At one edge of the site stands the target's only tryptophan, a broad aromatic side chain with an aspartate right beside it. Beyond it lie a loop carrying methionine, isoleucine and threonine, a second loop with a tyrosine and a methionine, and strands that bring in several acidic residues, an arginine and a leucine. The site therefore offers greasy patches and charge side by side, and a binder has to answer both.

The target is a DUF1828 domain-containing protein from Clostridiales bacterium 43-6. Every structure and every outcome here is computed by a model; nothing is measured in the laboratory.

Target sequence: MDMRISKINNDDGSIELYFEGIGHWDDCELIINILVNENQCLVINENDMITDKDVFMKFKDIEFLLRHDYMLGNFLYTTNKSDFSTLEYLANNVIESIKVKFDNIQK

The binder is an 84-residue helical miniprotein. Its second and third helices, the loop after the third, and the fourth helix face the target.

Starting design: SMEELISKLSPKELEIFLLLVKQKGDKIVETFGAMENEEEFEAYFEKRRQRLKGRFSEEEIERQYKALLVMFEIVQEIKKELGQ

Predicted starting complex, target first:
Amino acid sequence: MDMRISKINNDDGSIELYFEGIGHWDDCELIINILVNENQCLVINENDMITDKDVFMKFKDIEFLLRHDYMLGNFLYTTNKSDFSTLEYLANNVIESIKVKFDNIQK
Amino acid sequence: SMEELISKLSPKELEIFLLLVKQKGDKIVETFGAMENEEEFEAYFEKRRQRLKGRFSEEEIERQYKALLVMFEIVQEIKKELGQ
């Protein structure tokens, strides 16, 4: 599984960080659990639609969105460029945590 | 009928339909059940179309649209049968 983070800069100035290789609904719950339990994030609110789910999250003073989209996968979203390095740090931590969990299952 | 509605879907559209029903069946009933008319469904999907535009082909977006429209219509038929 080629798990990595890819960045998209939108025309409106927002930034998306995609969890490549972990785009399923079940993966979204795993990402939430890692962010909350291993990375000091809080879930503020959730809005679950048919084709997508928005999870409003907070890390320290930074509020951000974890979104699952049926076609796009799982990604972090922010409209604030100054938050990018922190979100990239969190996304990489999630990827590393998932890699460790997969390695343990296969052993 | 539900059978007649589902029969309108191509194989690729049916694939989308079955995946979403399996994963989000309770949300389909809740969300589409709260809608009063087709205009509300069209507004819902238009927001989604704007998100997907430029990232997916119009054919891929249209397949999702058709699958969701059938889901919406099935939910409205169920509401009609239950007197809701």

In the starting model, binder Leu19 and Leu20 lie against target Tyr70, while Gln23 and Lys24 reach target Trp25. Binder Arg48, Arg51 and Arg55 meet the target's acidic residues, and Leu52 and Phe56 cover target Met71 and Leu72. Each step below is compared with the best design so far, which at first is this one.

**Step 1: Lys24Glu and Phe56Asp**

Lys24, on binder helix 2, lies over target Trp25 and Ile50 and forms a salt bridge with target Asp48. Phe56, in the loop after helix 3, covers target Met71 and Leu72. Both become acidic. The pair is predicted to be deleterious, so the starting design stays in place. The model gives no reliable placement for either new side chain. A likely reason is misplaced negative charge, near Asp48 in one case and against a greasy patch in the other; the two effects cannot be separated.

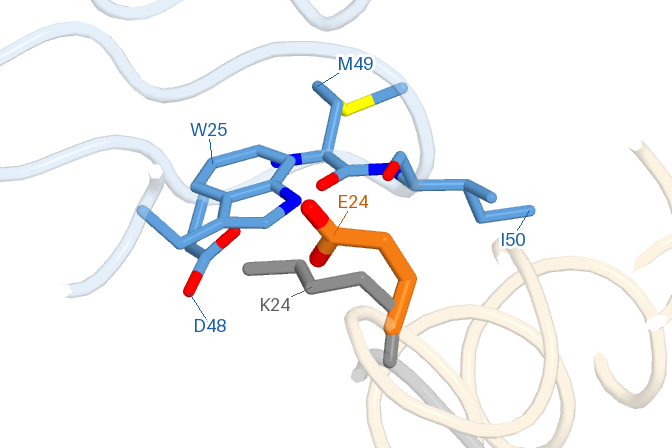
Lys24Glu laid onto the earlier design's pose, with the old side chain in gray, the new one in orange and target Trp25, Asp48, Met49 and Ile50 in blue. In every panel, a dashed line is a polar contact in that particular model; the text goes by what most predictions agree on, which may be fewer bonds.

**Step 2: Gln23Ile**

Gln23, on binder helix 2, rests on target Trp25 and hydrogen-bonds to it. Isoleucine is nonpolar and cannot make that side-chain hydrogen bond. The mutation is predicted to be neutral, and the best design so far is unchanged. Ile23 still lies against Trp25, though binder Lys24 loses its own contact there and Arg55 loses touch with target Leu72. Perhaps the greasy contact with the tryptophan makes up for the missing hydrogen bond.

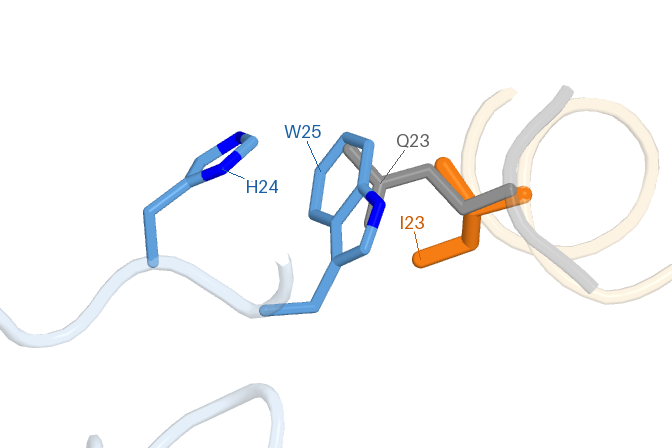
Gln23Ile beside target His24 and Trp25.

**Step 3: Arg48His and Arg55Asn**

Arg48, on binder helix 3, packs against target Thr51, hydrogen-bonds to it and forms a salt bridge with target Asp69. Arg55, in the following loop, hydrogen-bonds to target Asn10 and Tyr18, pairs with Glu16 and touches Leu72. By the score, the double mutant is inferior, and it is not carried forward. Neither replacement has a trustworthy pose. The likely cost is positive charge: asparagine has none and histidine is often neutral, while the target residues nearby are acidic. Which mutation matters more remains open.

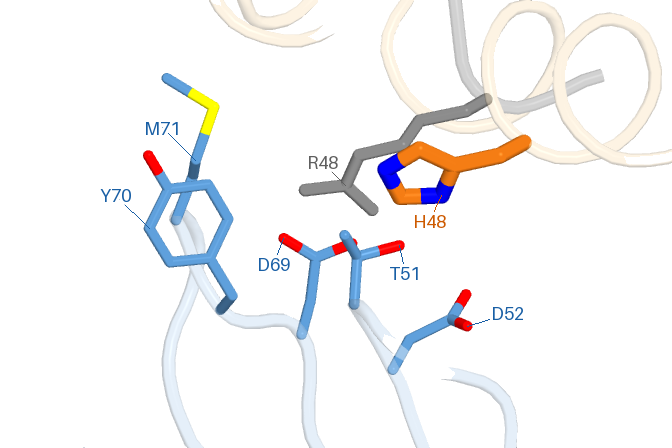
Arg48His near target Thr51, Asp52, Asp69, Tyr70 and Met71.

**Step 4: Glu60Leu**

Glu60, on binder helix 4, makes only slight contact with target Met71. Leucine replaces its charge with a nonpolar side chain. The effect is predicted to be neutral, and the starting design remains the reference. Leu60 does settle on Met71, and binder Thr31 gains a contact with target Met49, but Arg55 again loses Leu72. The gain and the loss may roughly cancel.

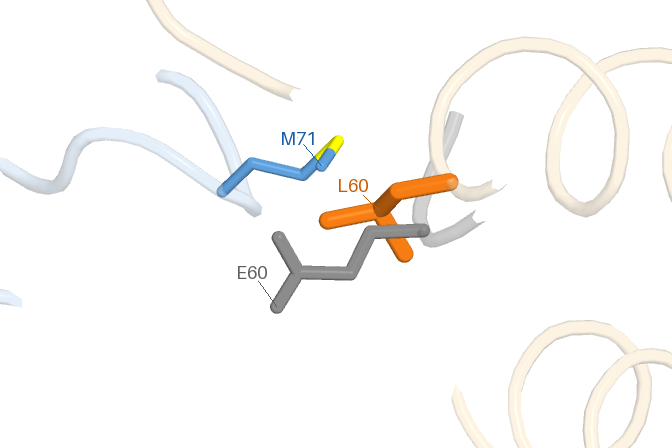
Glu60Leu next to target Met71.

**Step 5: Leu20Val**

Leu20, on binder helix 2, packs against target Tyr70. Valine keeps the nonpolar character but is one carbon smaller. This mutation is expected to reduce affinity, and leucine stays. The new side chain has no dependable placement, so its contacts cannot be read. The loss probably reflects the smaller nonpolar surface available to the tyrosine.

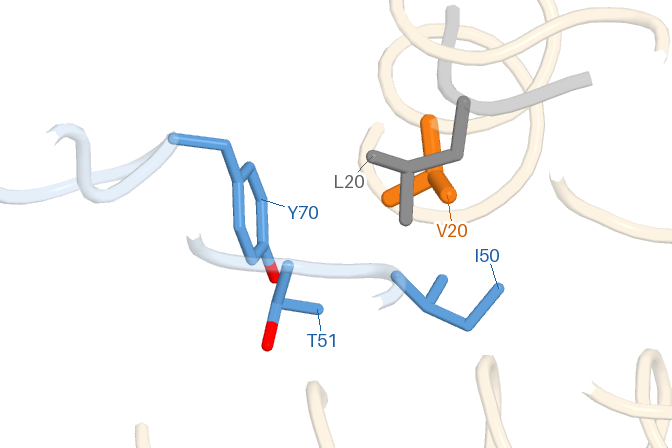
Leu20Val near target Ile50, Thr51 and Tyr70.

**Step 6: Phe32Met**

Phe32, toward the end of binder helix 2, lies against target Ile50. Methionine exchanges the aromatic ring for a flexible, still nonpolar chain. The modelled interface neither improves nor deteriorates, and phenylalanine is kept. Met32 holds the same contact with Ile50, which suggests that a sizeable greasy side chain is enough here, with or without a ring.

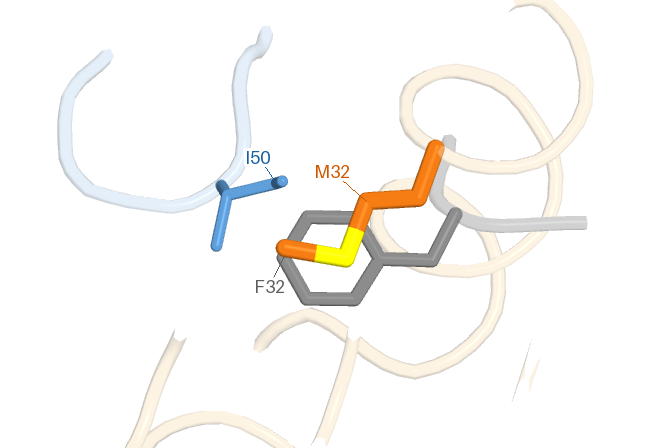
Phe32Met against target Ile50.

**Step 7: Lys27Ala and Arg48Glu**

Lys27, on binder helix 2, packs along target Asp48. Arg48, on helix 3, holds target Thr51 and pairs with Asp69, as before. Alanine removes one positive charge, and glutamate reverses the other. The pair is predicted to destabilize the complex, and the best design so far stands. No confident position emerges for either new residue. Negative charge facing Asp69 is a plausible cause, but the alanine was never tested alone, so its share is unknown.

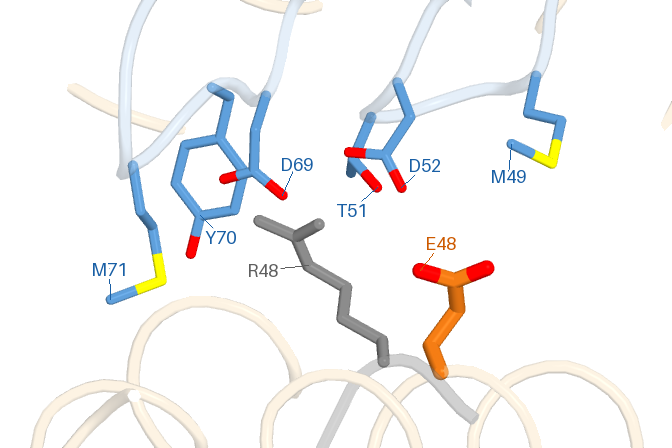
Arg48Glu near target Met49, Thr51, Asp52, Asp69, Tyr70 and Met71.

**Step 8: Arg51Phe**

Arg51, in the middle of binder helix 3, forms salt bridges with target Asp52 and Asp69 and packs on Arg67 and Leu72, but its charge also sits close to the like charge of Arg67. Phenylalanine gives up both salt bridges. Even so, it is predicted to be strongly beneficial and becomes the best design so far. Phe51 keeps its packing on Arg67 and Leu72, while Leu52 loses Met71 and Leu72 and Arg55 loses its hydrogen bond to Asn10. A nonpolar ring against Leu72, without a charge facing Arg67, may suit this spot better than arginine.

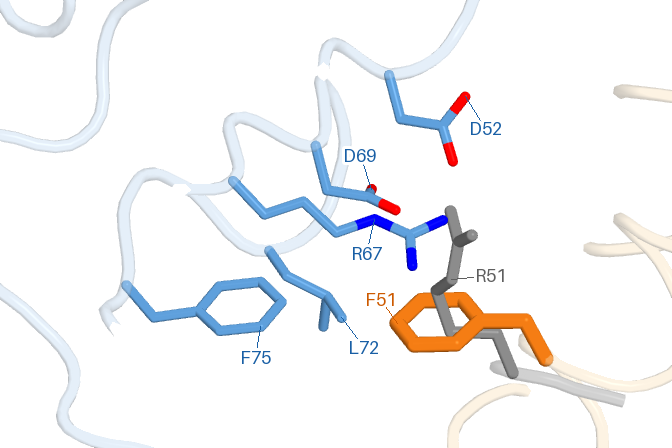
Arg51Phe among target Asp52, Arg67, Asp69, Leu72 and Phe75.

**Step 9: Arg55Trp**

In the new reference, Arg55 still pairs with target Glu16 and packs on Leu72 from its place in the binder loop. Tryptophan is large and aromatic but carries no charge. The mutation is predicted to be severely deleterious, and Arg55 is retained. The model offers no firm pose for Trp55. Losing the positive charge opposite Glu16 is the likeliest explanation, since a big ring does not replace it.

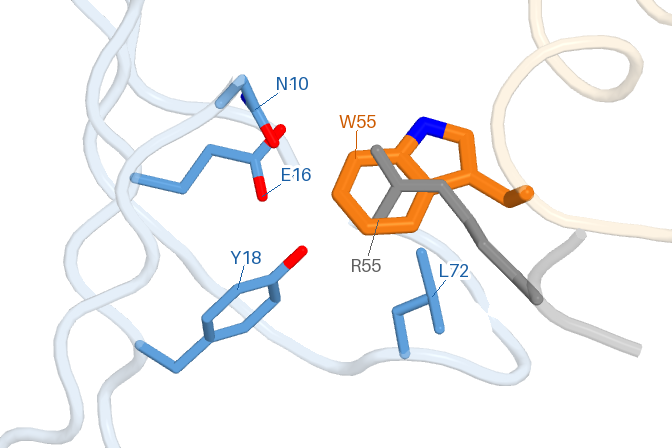
Arg55Trp near target Asn10, Glu16, Tyr18 and Leu72.

**Step 10: Lys27Arg, Arg48Lys and Phe51Tyr**

Lys27 packs on target Asp48. Arg48 holds Thr51 and now pairs with both Asp52 and Asp69, with Arg67 close by. Phe51 lies on Arg67 and Leu72. All three mutations are conservative: two exchange one positive residue for another, and the third adds a hydroxyl to the ring. Together they are expected to reduce affinity greatly, and none is kept. With no reliable pose for any of the three, the contacts do not explain the drop, and no single mutation can be blamed.

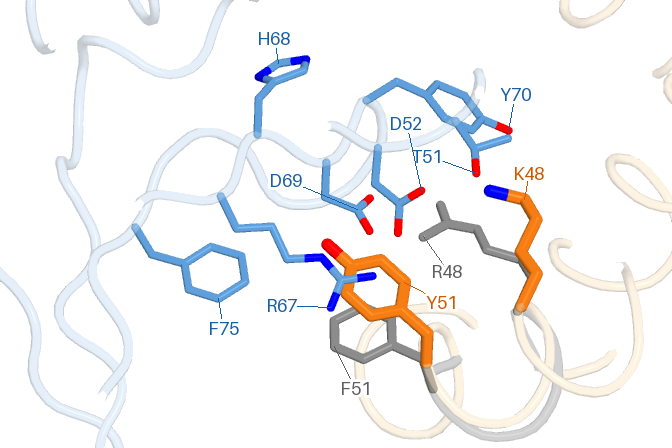
Arg48Lys and Phe51Tyr laid onto the earlier design's pose, with target Thr51, Asp52, Arg67, His68, Asp69, Tyr70 and Phe75.

**Step 11: Phe32Glu**

Phe32 again packs on target Ile50 from binder helix 2. Glutamate brings a negative charge to this greasy contact. The complex is predicted to be strongly destabilized, and phenylalanine stays. Glu32 cannot be placed with confidence. Methionine was tolerated here, so the penalty probably comes from putting charge against isoleucine rather than from losing the ring.

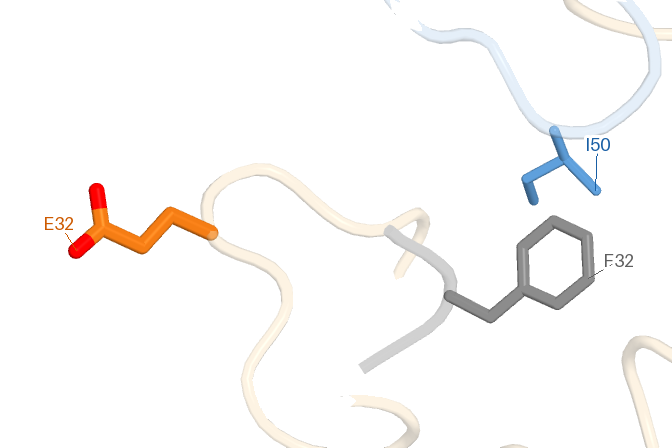
Phe32Glu laid onto the earlier design's pose beside target Ile50.

**Step 12: Gln23Arg and Gln64Glu**

Gln23 packs on target Trp25 and hydrogen-bonds to it. Gln64, on binder helix 4, packs on Thr51 and Tyr70 and hydrogen-bonds to the tyrosine. The pair is predicted to be beneficial, and both mutations are carried forward. Arg23 still covers Trp25, and Glu64 keeps its hydrogen bond and packing with Tyr70 but leaves Thr51. Elsewhere, the Lys24 side chain gains a hydrogen bond to the backbone of target Met49 and Leu52 regains Met71, while Leu19, Tyr44 and Phe51 each lose a contact. Such a mixed exchange does not clearly explain the gain, and neither mutation can claim it alone.

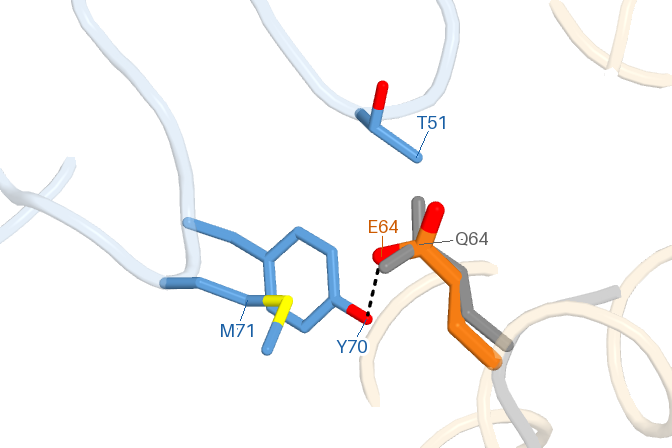
Gln64Glu near target Thr51, Tyr70 and Met71.

**Step 13: Lys8Gln, Phe45Tyr and Phe56Val**

Lys8, on binder helix 1, and Phe45, on helix 3, have no lasting contact with the target. Phe56, in the loop, covers target Met71 and Leu72. The triple mutant is superior by the score and becomes the best design so far. Gln8 and Tyr45 still do not touch the target steadily. Val56 stays on Met71 but gives up Leu72, while Leu19 returns to Tyr70 and Glu64 adds a contact with Met71. Those two new contacts may contribute, but the gain cannot be assigned to any one mutation.

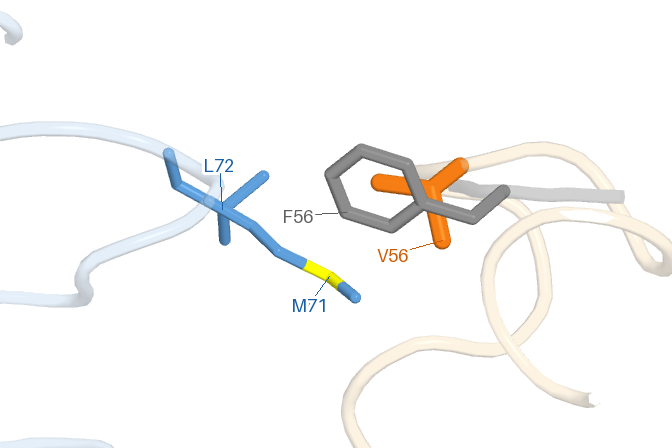
Phe56Val beside target Met71 and Leu72.

**Step 14: Arg23His**

Arg23 now packs on target Trp25 and forms a salt bridge with its neighbor, Asp26. Histidine is shorter, aromatic and often uncharged. No real change is predicted, and arginine remains. His23 keeps the tryptophan contact but not the salt bridge. That bridge, then, seems to add little to the predicted binding.

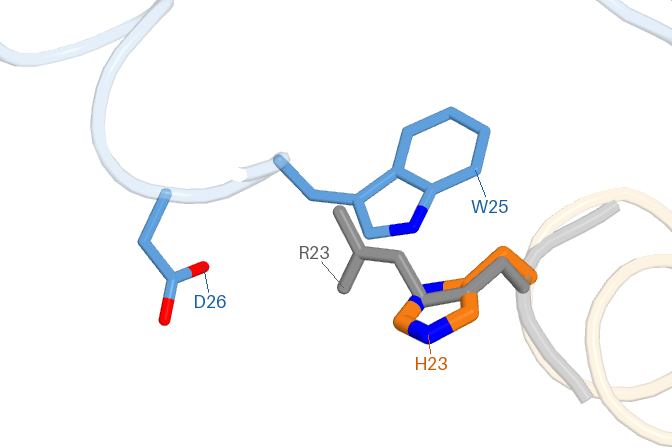
Arg23His near target Trp25 and Asp26.

**Step 15: Glu60Gln**

Glu60, on binder helix 4, now packs on target Met71. Glutamine is nearly the same size but has no charge. The mutation is predicted to be neutral, and Glu60 stays. Gln60 makes the same contact with Met71, in keeping with a position where charge matters little.

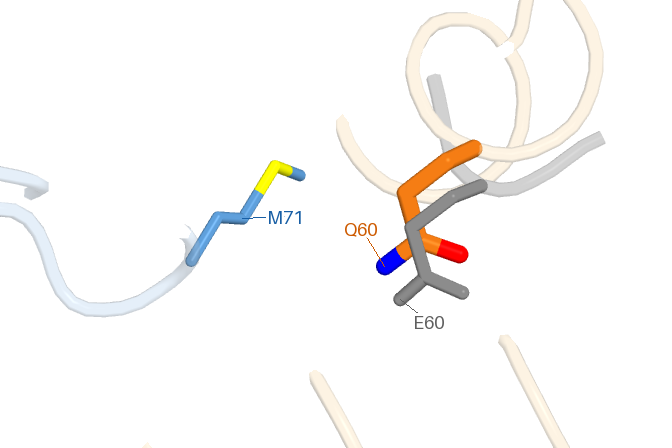
Glu60Gln next to target Met71.

**Step 16: Leu20Gln, Phe51His and Glu60Pro**

Leu20 packs on target Tyr70, Phe51 on Leu72 and Glu60 on Met71. The replacements are polar, polar and aromatic, and rigid, in that order. The modelled interface deteriorates sharply, and all three mutations are dropped. Each new side chain makes only faint contact with the target, although binder Leu52 picks up Leu72. Polar groups at two greasy contacts are a reasonable suspect, but the three contributions cannot be separated.

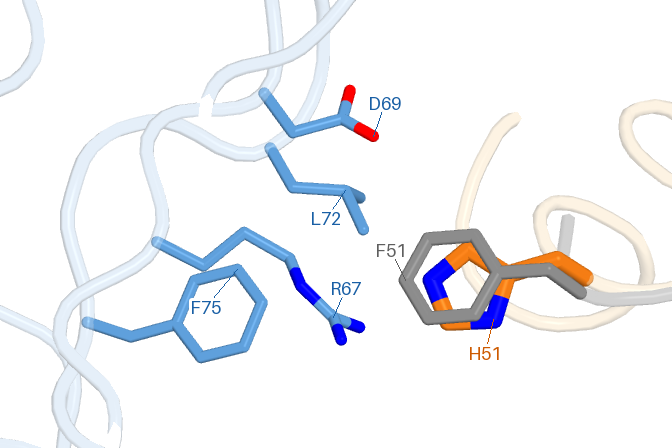
Phe51His among target Arg67, Asp69, Leu72 and Phe75.

**Step 17: Arg23Leu, Arg48Gln and Arg55Lys**

Arg23 covers target Trp25 and pairs with Asp26. Arg48 holds Thr51 and pairs with Asp52 and Asp69. Arg55 hydrogen-bonds to Asn10 and Tyr18, pairs with Glu16 and packs on Leu72. The combination is predicted to be highly deleterious, and the three arginines stay. Leu23 finds no steady contact; Gln48 hydrogen-bonds to Thr51 and Asp69 but has no salt bridges; Lys55 keeps Glu16 and Leu72 but loses both hydrogen bonds. The shared loss of polar and charged contacts probably outweighs new packing by Phe51 and Leu52, though no one mutation is isolated.

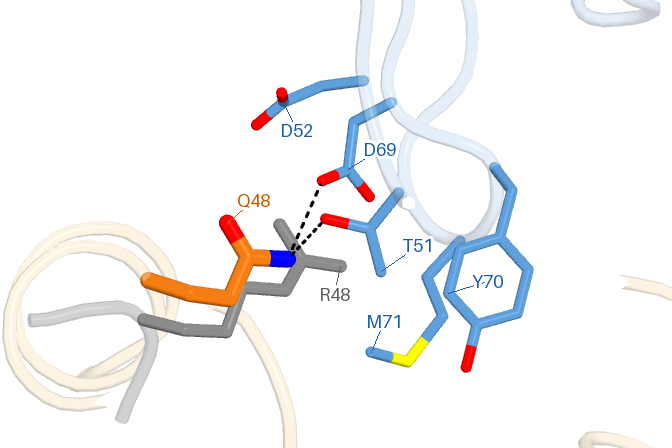
Arg48Gln near target Thr51, Asp52, Asp69, Tyr70 and Met71.

**Step 18: Glu64Pro**

Glu64, on binder helix 4, hydrogen-bonds to target Tyr70 and packs on Tyr70 and Met71. Proline has no side-chain group for that hydrogen bond and fits poorly within a helix. It is expected to reduce affinity severely, and Glu64 is kept. Pro64 only grazes Tyr70; Leu19 and Leu20 also lose the tyrosine, and Leu52 loses Met71, while Phe51 gains Arg67. A disturbed helix would be consistent with such widespread losses.

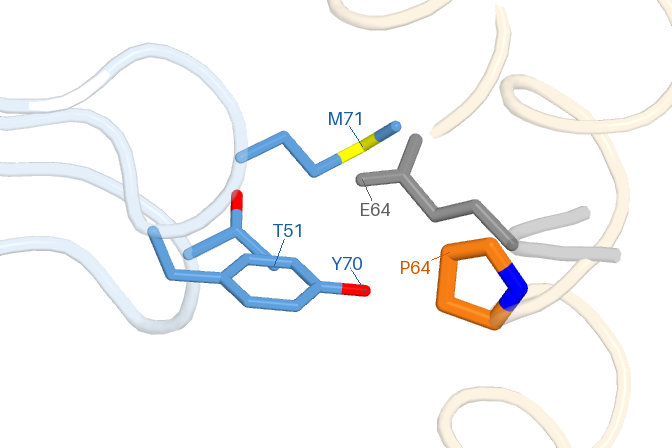
Glu64Pro near target Thr51, Tyr70 and Met71.

**The final design**

The overall best is the design from step 13, predicted to be far better than the starting one. It carries Lys8Gln, Gln23Arg, Phe45Tyr, Arg51Phe, Phe56Val and Gln64Glu.

Final design: SMEELISQLSPKELEIFLLLVKRKGDKIVETFGAMENEEEFEAYYEKRRQFLKGRVSEEEIEREYKALLVMFEIVQEIKKELGQ

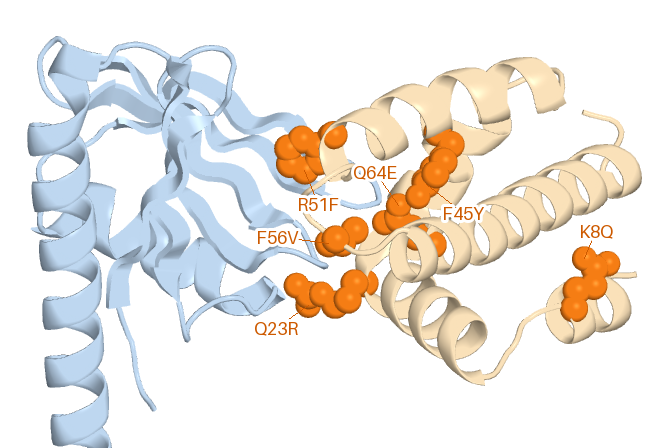
The whole final complex, with the target in pale blue, the binder in pale orange and the side chains that differ from the start as orange spheres.

**What this target wants from a binder**

The predictions favor a greasy core with positive charge around it. On binder helix 2, position 20 favors leucine against target Tyr70, since even valine is predicted to be worse. Position 32 needs a sizeable nonpolar side chain against Ile50: phenylalanine and methionine serve equally, and glutamate does not. On helix 3, position 51 strongly favors phenylalanine over arginine, next to Leu72. Tyrosine and histidine appear there only in failing combinations, so they are doubtful rather than excluded.

Arginine at position 55 is the clearest charged requirement, facing Glu16 and reaching Asn10 and Tyr18; tryptophan alone is strongly disfavored. Arginine at 48, near Asp52 and Asp69, is also best kept, as is lysine at 24 and 27, near Asp48. That advice is less certain, because every replacement at these three positions was tested alongside others.

Position 23, over Trp25, is forgiving: several side chains that keep the tryptophan contact score alike. Position 60 accepts glutamate, glutamine or leucine beside Met71. Position 64 suits glutamate, which hydrogen-bonds to Tyr70, and proline there should be avoided. At 56, valine belongs to an improved combination and aspartate to a poorer one, which hints at a nonpolar preference. Above all, the predictions advise against acidic groups near Asp48 and Asp69 or on the greasy contacts, and against trading away the arginine that faces Glu16.